# Shaping a Minibinder Against RecX

How can a small protein cover an oily patch ringed with charges? That was the problem posed by this site on the regulatory protein RecX, where leucine, valine and phenylalanine side chains lay among arginines and acidic residues.

The target sequence: MSGTPSSPSTPPGNSRGRRGDAPADPEAKAREACLRLLSASPRTRAQLADALRRRNIPDDVAERVLGRFTDVGLIDDEAFAQAWVQSRHTGRGLARRALAAELRHRGVADDTVNEAVESLDPAREEETARALVTRRLRATRGADPAKRMRRLVGMLARKGYPPGLSYRVVKEALAEEGADLDSVPDPQEPLD

The starting binder: MSEAKEIFERAKELAREMKEKGYPLSAIEKLAVLLVGAILKDEKPSEEERKIILEFLKFVYSQ

Predicted starting complex, target first:
Amino acid sequence: MSGTPSSPSTPPGNSRGRRGDAPADPEAKAREACLRLLSASPRTRAQLADALRRRNIPDDVAERVLGRFTDVGLIDDEAFAQAWVQSRHTGRGLARRALAAELRHRGVADDTVNEAVESLDPAREEETARALVTRRLRATRGADPAKRMRRLVGMLARKGYPPGLSYRVVKEALAEEGADLDSVPDPQEPLD
Amino acid sequence: MSEAKEIFERAKELAREMKEKGYPLSAIEKLAVLLVGAILKDEKPSEEERKIILEFLKFVYSQ
Repeated sequence: MSGTPSSPSTPPGNSRGRRGDAPADPEAKAREACLRLLSASPRTRAQLADALRRRNIPDDVAERVLGRFTDVGLIDDEAFAQAWVQSRHTGRGLARRALAAELRHRGVADDTVNEAVESLDPAREEETARALVTRRLRATRGADPAKRMRRLVGMLARKGYPPGLSYRVVKEALAEEGADLDSVPDPQEPLD
Repeated sequence: MSEAKEIFERAKELAREMKEKGYPLSAIEKLAVLLVGAILKDEKPSEEERKIILEFLKFVYSQ
């Protein structure tokens, strides 16, 4: 009988509880966790791997379970990234740079991130930038033109729009605002 | 899509029979993966197919 710190247990039950903090039947626990998380929302492989690690699932077991869910199409980082780009652009107006950062933060591989953000039509991205500016244009009317430019360009920058596009869109929106005001007839001159 | 749901309901019955005959979960799971692949023909599942696959795997693992 050895005097090692990890003393052997009785021969018939020697595997019970001696292998660290892994759960009893870690594969079943991993499957249940993945099913619960995936039922709530789509997840990246990395998000599920982190969730399994937090549940003390050994890495080899986690990779086996994640592989099976990938094989059946329930884990699909390409589909996740494509859906994320469309959803966050539509819902929050994020441009490609911001969308890429969010996807990388969620553990999506660089090639998959790049393909997903390239799927966003540049014309649609510009149209969104114009809509964001238009919605905020009136709220900036109290400021001088330079301050309005800084506020609106800053808003687009925080959403990931490139500086050149941001300046052009804001400049055009302010010019259109002035043209619209000039097109209204002077109310003191009646028309025949 | 309704055809896929009917196929998966029959797959549930097969999984139940395999369990009753003493097949291990690993064998039932491998069959489940093969059936999903055959039904989807290696294409990505639609949102509705994804829900059906989730329910099927929940059934397989709840036995």

All structures and outcomes here were predicted computationally, not measured by experiment. Each variant was made from, and compared with, the best design up to that point, called the parent sequence.

## The loop and its flanking helices

The first mutation, p.Lys44Leu, was disfavored by the calculation. From the binder's loop, Lys44 had formed salt bridges with target Asp76 and Glu78. Leucine had no charge to offer them, and the variant could not be placed reliably on RecX.

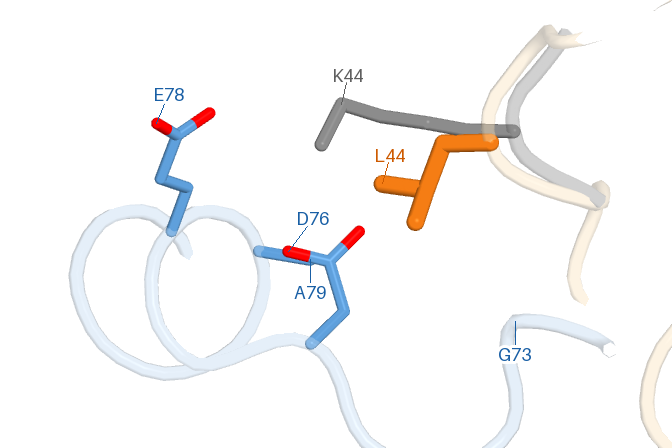
Mutation p.Lys44Leu is overlaid on the parent pose near target Asp76 and Glu78, with the old side chain gray, the new one orange and target residues blue. In every panel, a dashed line is a polar contact in that particular model; only those that persist from model to model count as bonds in the text.

In helix 2, p.Glu29Met was also disfavored. The binder's glutamate had paired with target Arg68, while lying near the like charge of target Glu27. Losing the attraction may have outweighed relieving the repulsion, though no dependable complex emerged to confirm it.

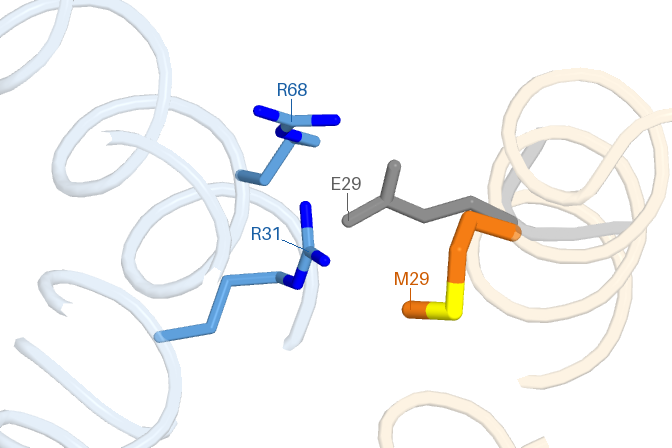
Mutation p.Glu29Met is overlaid near target Arg31 and Arg68.

Back in the loop, p.Pro45Ser was strongly disfavored, leaving the binder's position uncertain. Proline had rested against target Gly73, a modest contact for so large a penalty. Its ring may also have restrained the loop in a way serine could not.

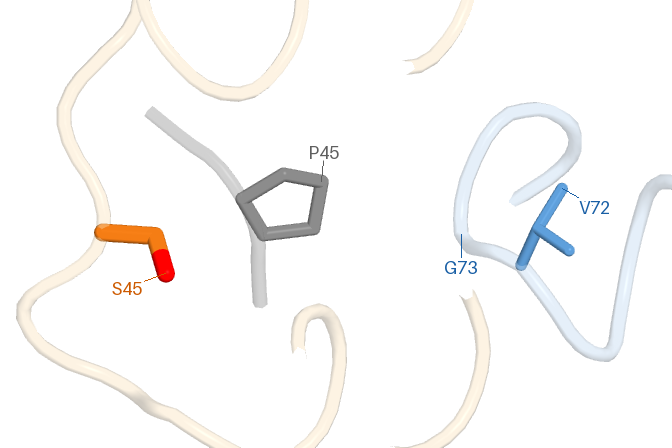
Mutation p.Pro45Ser is overlaid near target Val72 and Gly73.

With p.Tyr61Leu, in helix 3, the calculation favored the parent sequence. Tyrosine had lain against target Arg31 and Leu35. The variant found no convincing placement, perhaps because leucine lacked a broad, flat face to span them.

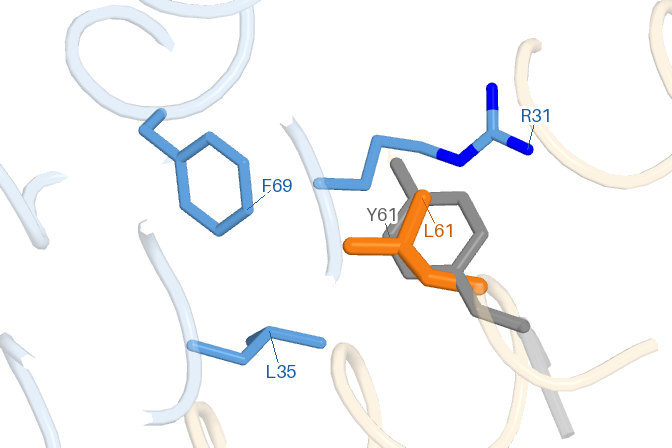
Mutation p.Tyr61Leu is overlaid near target Arg31, Leu35 and Phe69.

The combination of p.Glu29Tyr, p.Lys44Glu, p.Lys58Glu and p.Tyr61Phe was disfavored. It removed the salt bridges from binder positions 29 and 44, put an acid where target Asp76 and Glu78 could repel it, and replaced the lysine that had hydrogen-bonded to target Ser39. No reliable complex resulted, and no single mutation could be blamed.

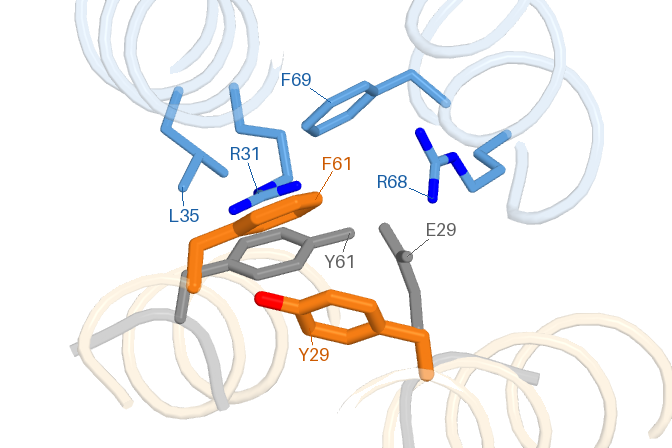
Mutations p.Tyr61Phe and p.Glu29Tyr are overlaid near target Arg31, Leu35, Arg68 and Phe69.

## The face of helix 3

Next came p.Arg50Tyr, which the calculation disfavored. The binder's arginine had leaned on target Leu74. A rigid ring may have fitted less easily than that flexible chain, although the new contacts remained unresolved.

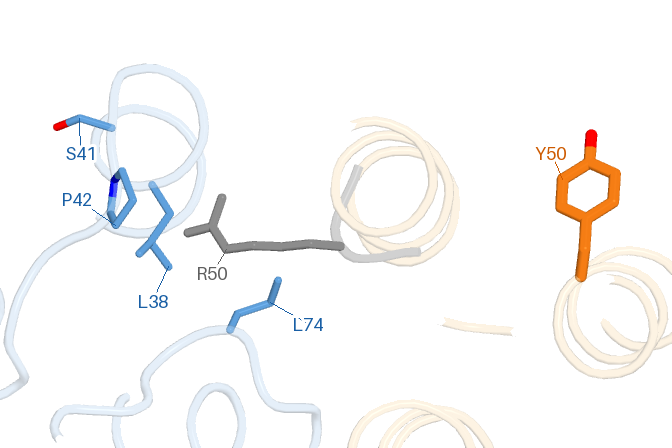
Mutation p.Arg50Tyr is overlaid near target Leu38, Ser41, Pro42 and Leu74.

A variant carrying p.Glu29Ser, p.Leu54Phe, p.Leu57Phe and p.Lys58Gly was likewise disfavored, with no trustworthy placement. Binder Leu54 had nestled against target Leu38 and Leu74, and binder Leu57 against target Phe69. The rings may have crowded this patch, while serine and glycine gave up the side chains that had reached target Arg68 and Ser39.

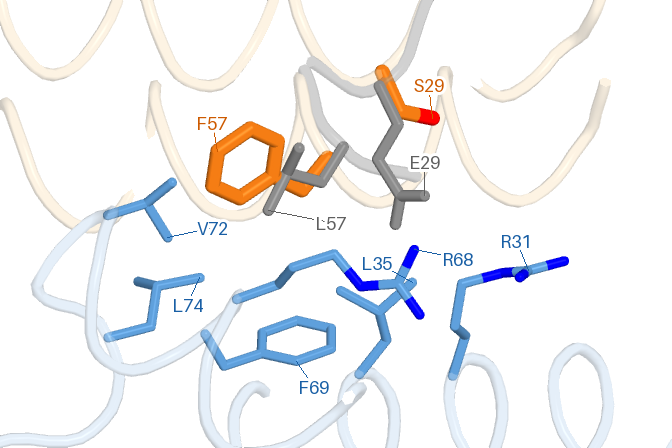
Mutations p.Glu29Ser and p.Leu57Phe are overlaid near target Arg68, Phe69, Val72 and Leu74.

## Helix 2 and the adjoining loop

Together, p.Leu35Phe, p.Val36Ala, p.Ile39Leu and p.Lys44Tyr were strongly favored, and all four entered the parent sequence. Binder positions 35 and 39 made no lasting target contact before or after, and Ala36 kept valine's contact with target Val72. Binder Tyr44 exchanged lysine's salt bridges for packing against target Glu78, Ala79 and Gln82.

Elsewhere, binder Arg50 reached target Pro42, binder Leu57 reached target Leu35, and binder Glu29 no longer sat near target Glu27. Binder Val33 and Pro45 lost their respective contacts with target Val72 and Gly73. The aromatic packing was a plausible contributor, but the four mutations shared the credit.

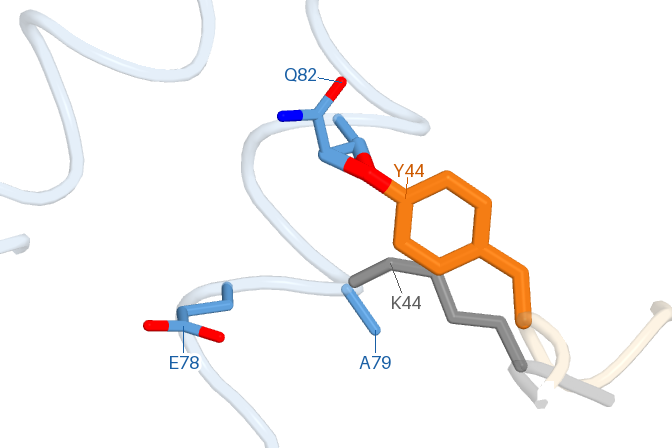
Mutation p.Lys44Tyr appears beside target Glu78, Ala79 and Gln82, with the old binder overlaid on the new pose.

The single mutation p.Val33Ala was favored and carried forward. Valine had by then rested on target Asp71, whereas alanine only grazed target Asp71 and Val72, and binder Glu29 lost its salt bridge to target Arg68. These contacts did not explain the gain, though a smaller side chain might have eased crowding.

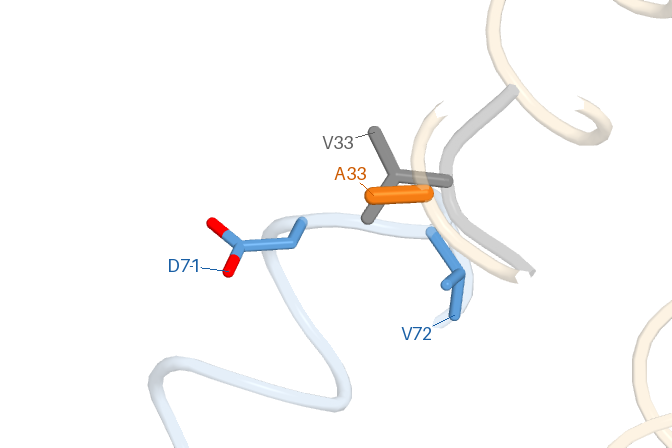
Mutation p.Val33Ala appears beside target Asp71 and Val72.

When p.Leu25Ile, p.Ala33Gly, p.Tyr44Met and p.Leu57Ala were combined, the result was heavily disfavored and its placement uncertain. Binder positions 25 and 33 had only brushed RecX, but Tyr44 had covered target Asp76, Glu78, Ala79 and Gln82, and Leu57 had met target Leu35 and Phe69. Reduced packing at both patches was a likely cost, and glycine may have loosened helix 2.

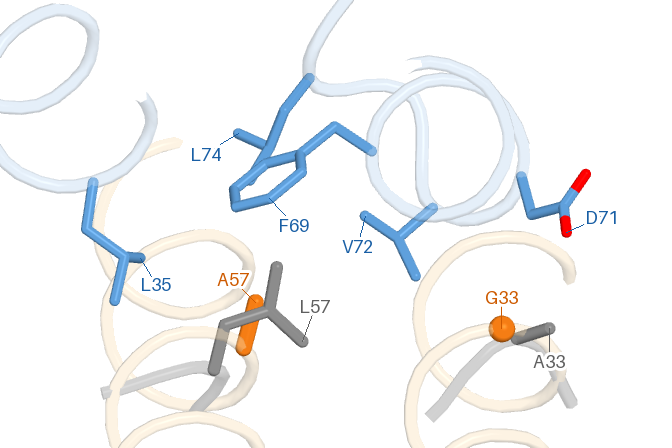
Mutations p.Leu57Ala and p.Ala33Gly are overlaid near target Leu35, Phe69, Asp71 and Val72.

## The tip of helix 3

For p.Tyr61Trp, the calculation favored the variant, which became the parent sequence. Tryptophan kept tyrosine's contacts with target Arg31, Leu35 and Phe69 and added target Arg68. Binder Glu29 gained a salt bridge to target Arg31, and binder Ala33 and Tyr44 settled against target Asp71 and Ala83 respectively, although binder Lys58 lost its hydrogen bond to target Ser39. Considered alongside the earlier leucine, this suggested that a broad aromatic surface suited the mixture of arginine chains and hydrophobic residues.

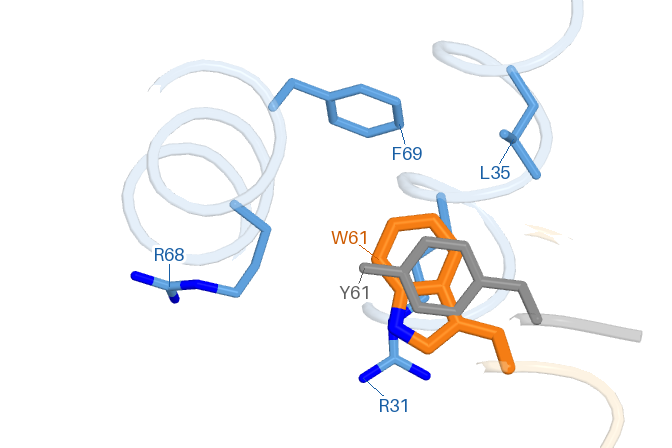
Mutation p.Tyr61Trp appears beside target Arg31, Leu35, Arg68 and Phe69.

## In and around the loop

The reversion p.Leu39Ile was neither favored nor disfavored, so leucine stayed. Neither side chain steadily touched RecX from this spot in helix 2, although binder Tyr44 lost contact with target Ala83. Position 39 had therefore probably contributed little to the earlier combined gain.

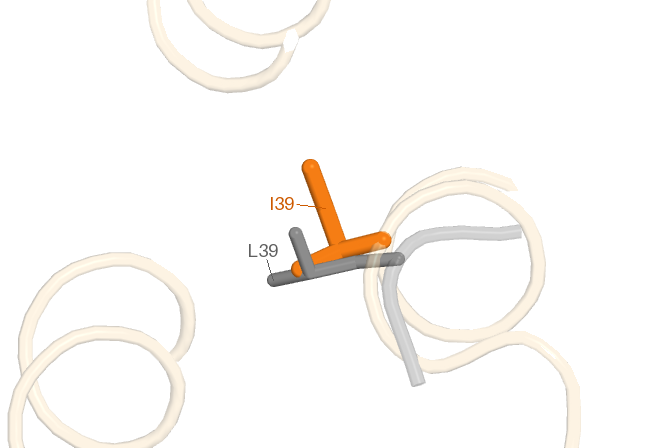
Mutation p.Leu39Ile appears with no target residue near enough to draw.

On its own, p.Tyr44Val was sharply disfavored. The binder's tyrosine had stretched across target Ala79, Phe80 and Ala83, and with valine no dependable arrangement emerged. A short, branched side chain presumably could not reach that surface, however hydrophobic it was.

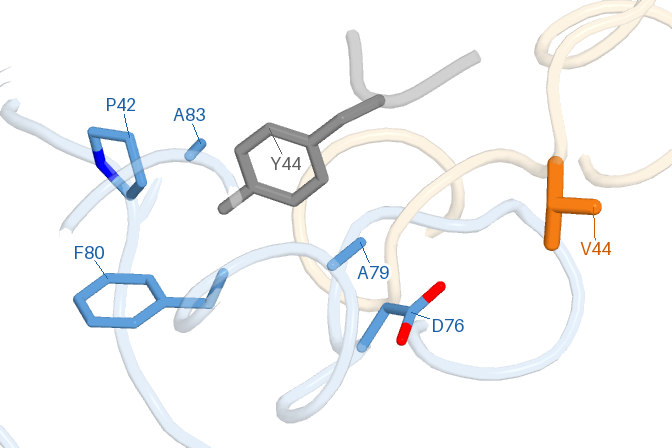
Mutation p.Tyr44Val is overlaid near target Ala79, Phe80 and Ala83.

## The central hydrophobic patch and its borders

Faced with p.Leu25Phe, p.Ala33Glu, p.Leu57Lys and p.Lys58Asn, the calculation strongly favored the parent sequence. Lysine replaced a leucine that had lain against target Phe69 and Val72, glutamate arrived beside target Asp71, and asparagine shortened the side chain that had touched target Leu35. Charge burial and repulsion were reasonable suspects, but the mutations came together and gave no reliable structure.

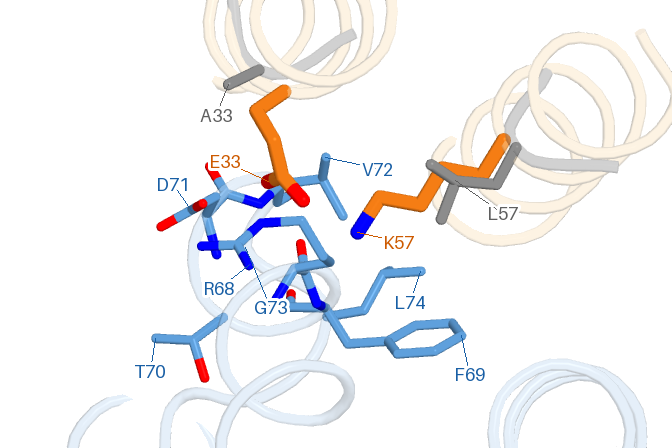
Mutations p.Leu57Lys and p.Ala33Glu are overlaid near target Phe69, Asp71 and Val72.

The set p.Leu40Phe, p.Tyr44Phe, p.Lys51Ser and p.Leu57Trp was disfavored by a wide margin, and the binder shifted on RecX. Its Phe44 left target Ala79, kept Phe80 and Ala83, and reached Pro42, Trp84 and Ser87. Its Trp57 met target Val72 and Leu74 but missed Phe69, while its positions 40 and 51 lost their faint contacts. Binder Glu29 switched from target Arg31 to Arg68, and binder Ala33 replaced Ala36 against target Val72. The bulky tryptophan may have forced this rearrangement, but it was never tested alone.

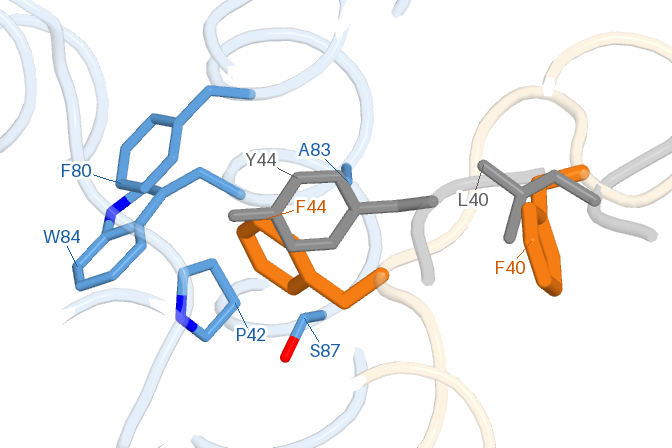
Mutations p.Tyr44Phe and p.Leu40Phe appear with target Pro42, Phe80, Ala83, Trp84 and Ser87, with the old binder overlaid on the new pose.

## The whole interface

The best design carried p.Val33Ala, p.Leu35Phe, p.Val36Ala, p.Ile39Leu, p.Lys44Tyr and p.Tyr61Trp. It was strongly favored over the start, and its interface was predicted with confidence.

Its sequence: MSEAKEIFERAKELAREMKEKGYPLSAIEKLAALFAGALLKDEYPSEEERKIILEFLKFVWSQ

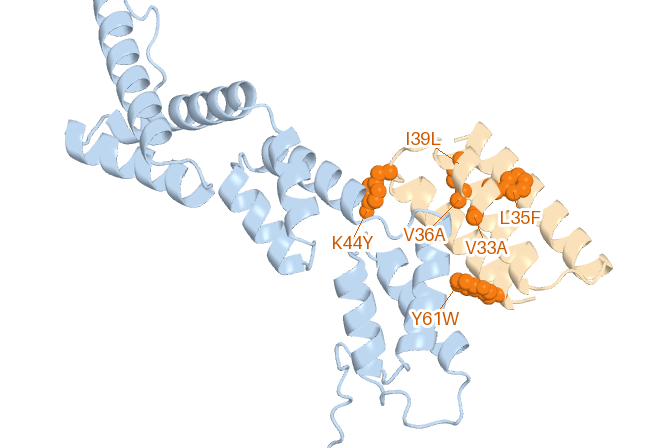
The final complex shows the target in pale blue and the binder in pale orange, with side chains that differ from the start as orange spheres.

What did RecX want from a binder? The predictions favored an aliphatic center, with binder Ile53, Leu54 and Leu57 covering the patch around target Phe69, Val72 and Leu74. They favored large aromatics on either side: binder Tyr44 over target Ala79, Phe80 and Ala83, and binder Trp61 against target Arg31, Leu35, Arg68 and Phe69. Small alanines at binder positions 33 and 36 faced target Asp71 and Val72, though only the former was tested alone.

The predictions also favored keeping binder Glu29 near the target's arginines, Pro45 in the loop, and Arg50, which ended up hydrogen-bonded to the backbone of target Leu38. They disfavored smaller aliphatic residues at binder positions 44 and 61. On the weaker evidence of combined mutations, they also argued against an acid at position 33, and against shrinking, enlarging or charging Leu57.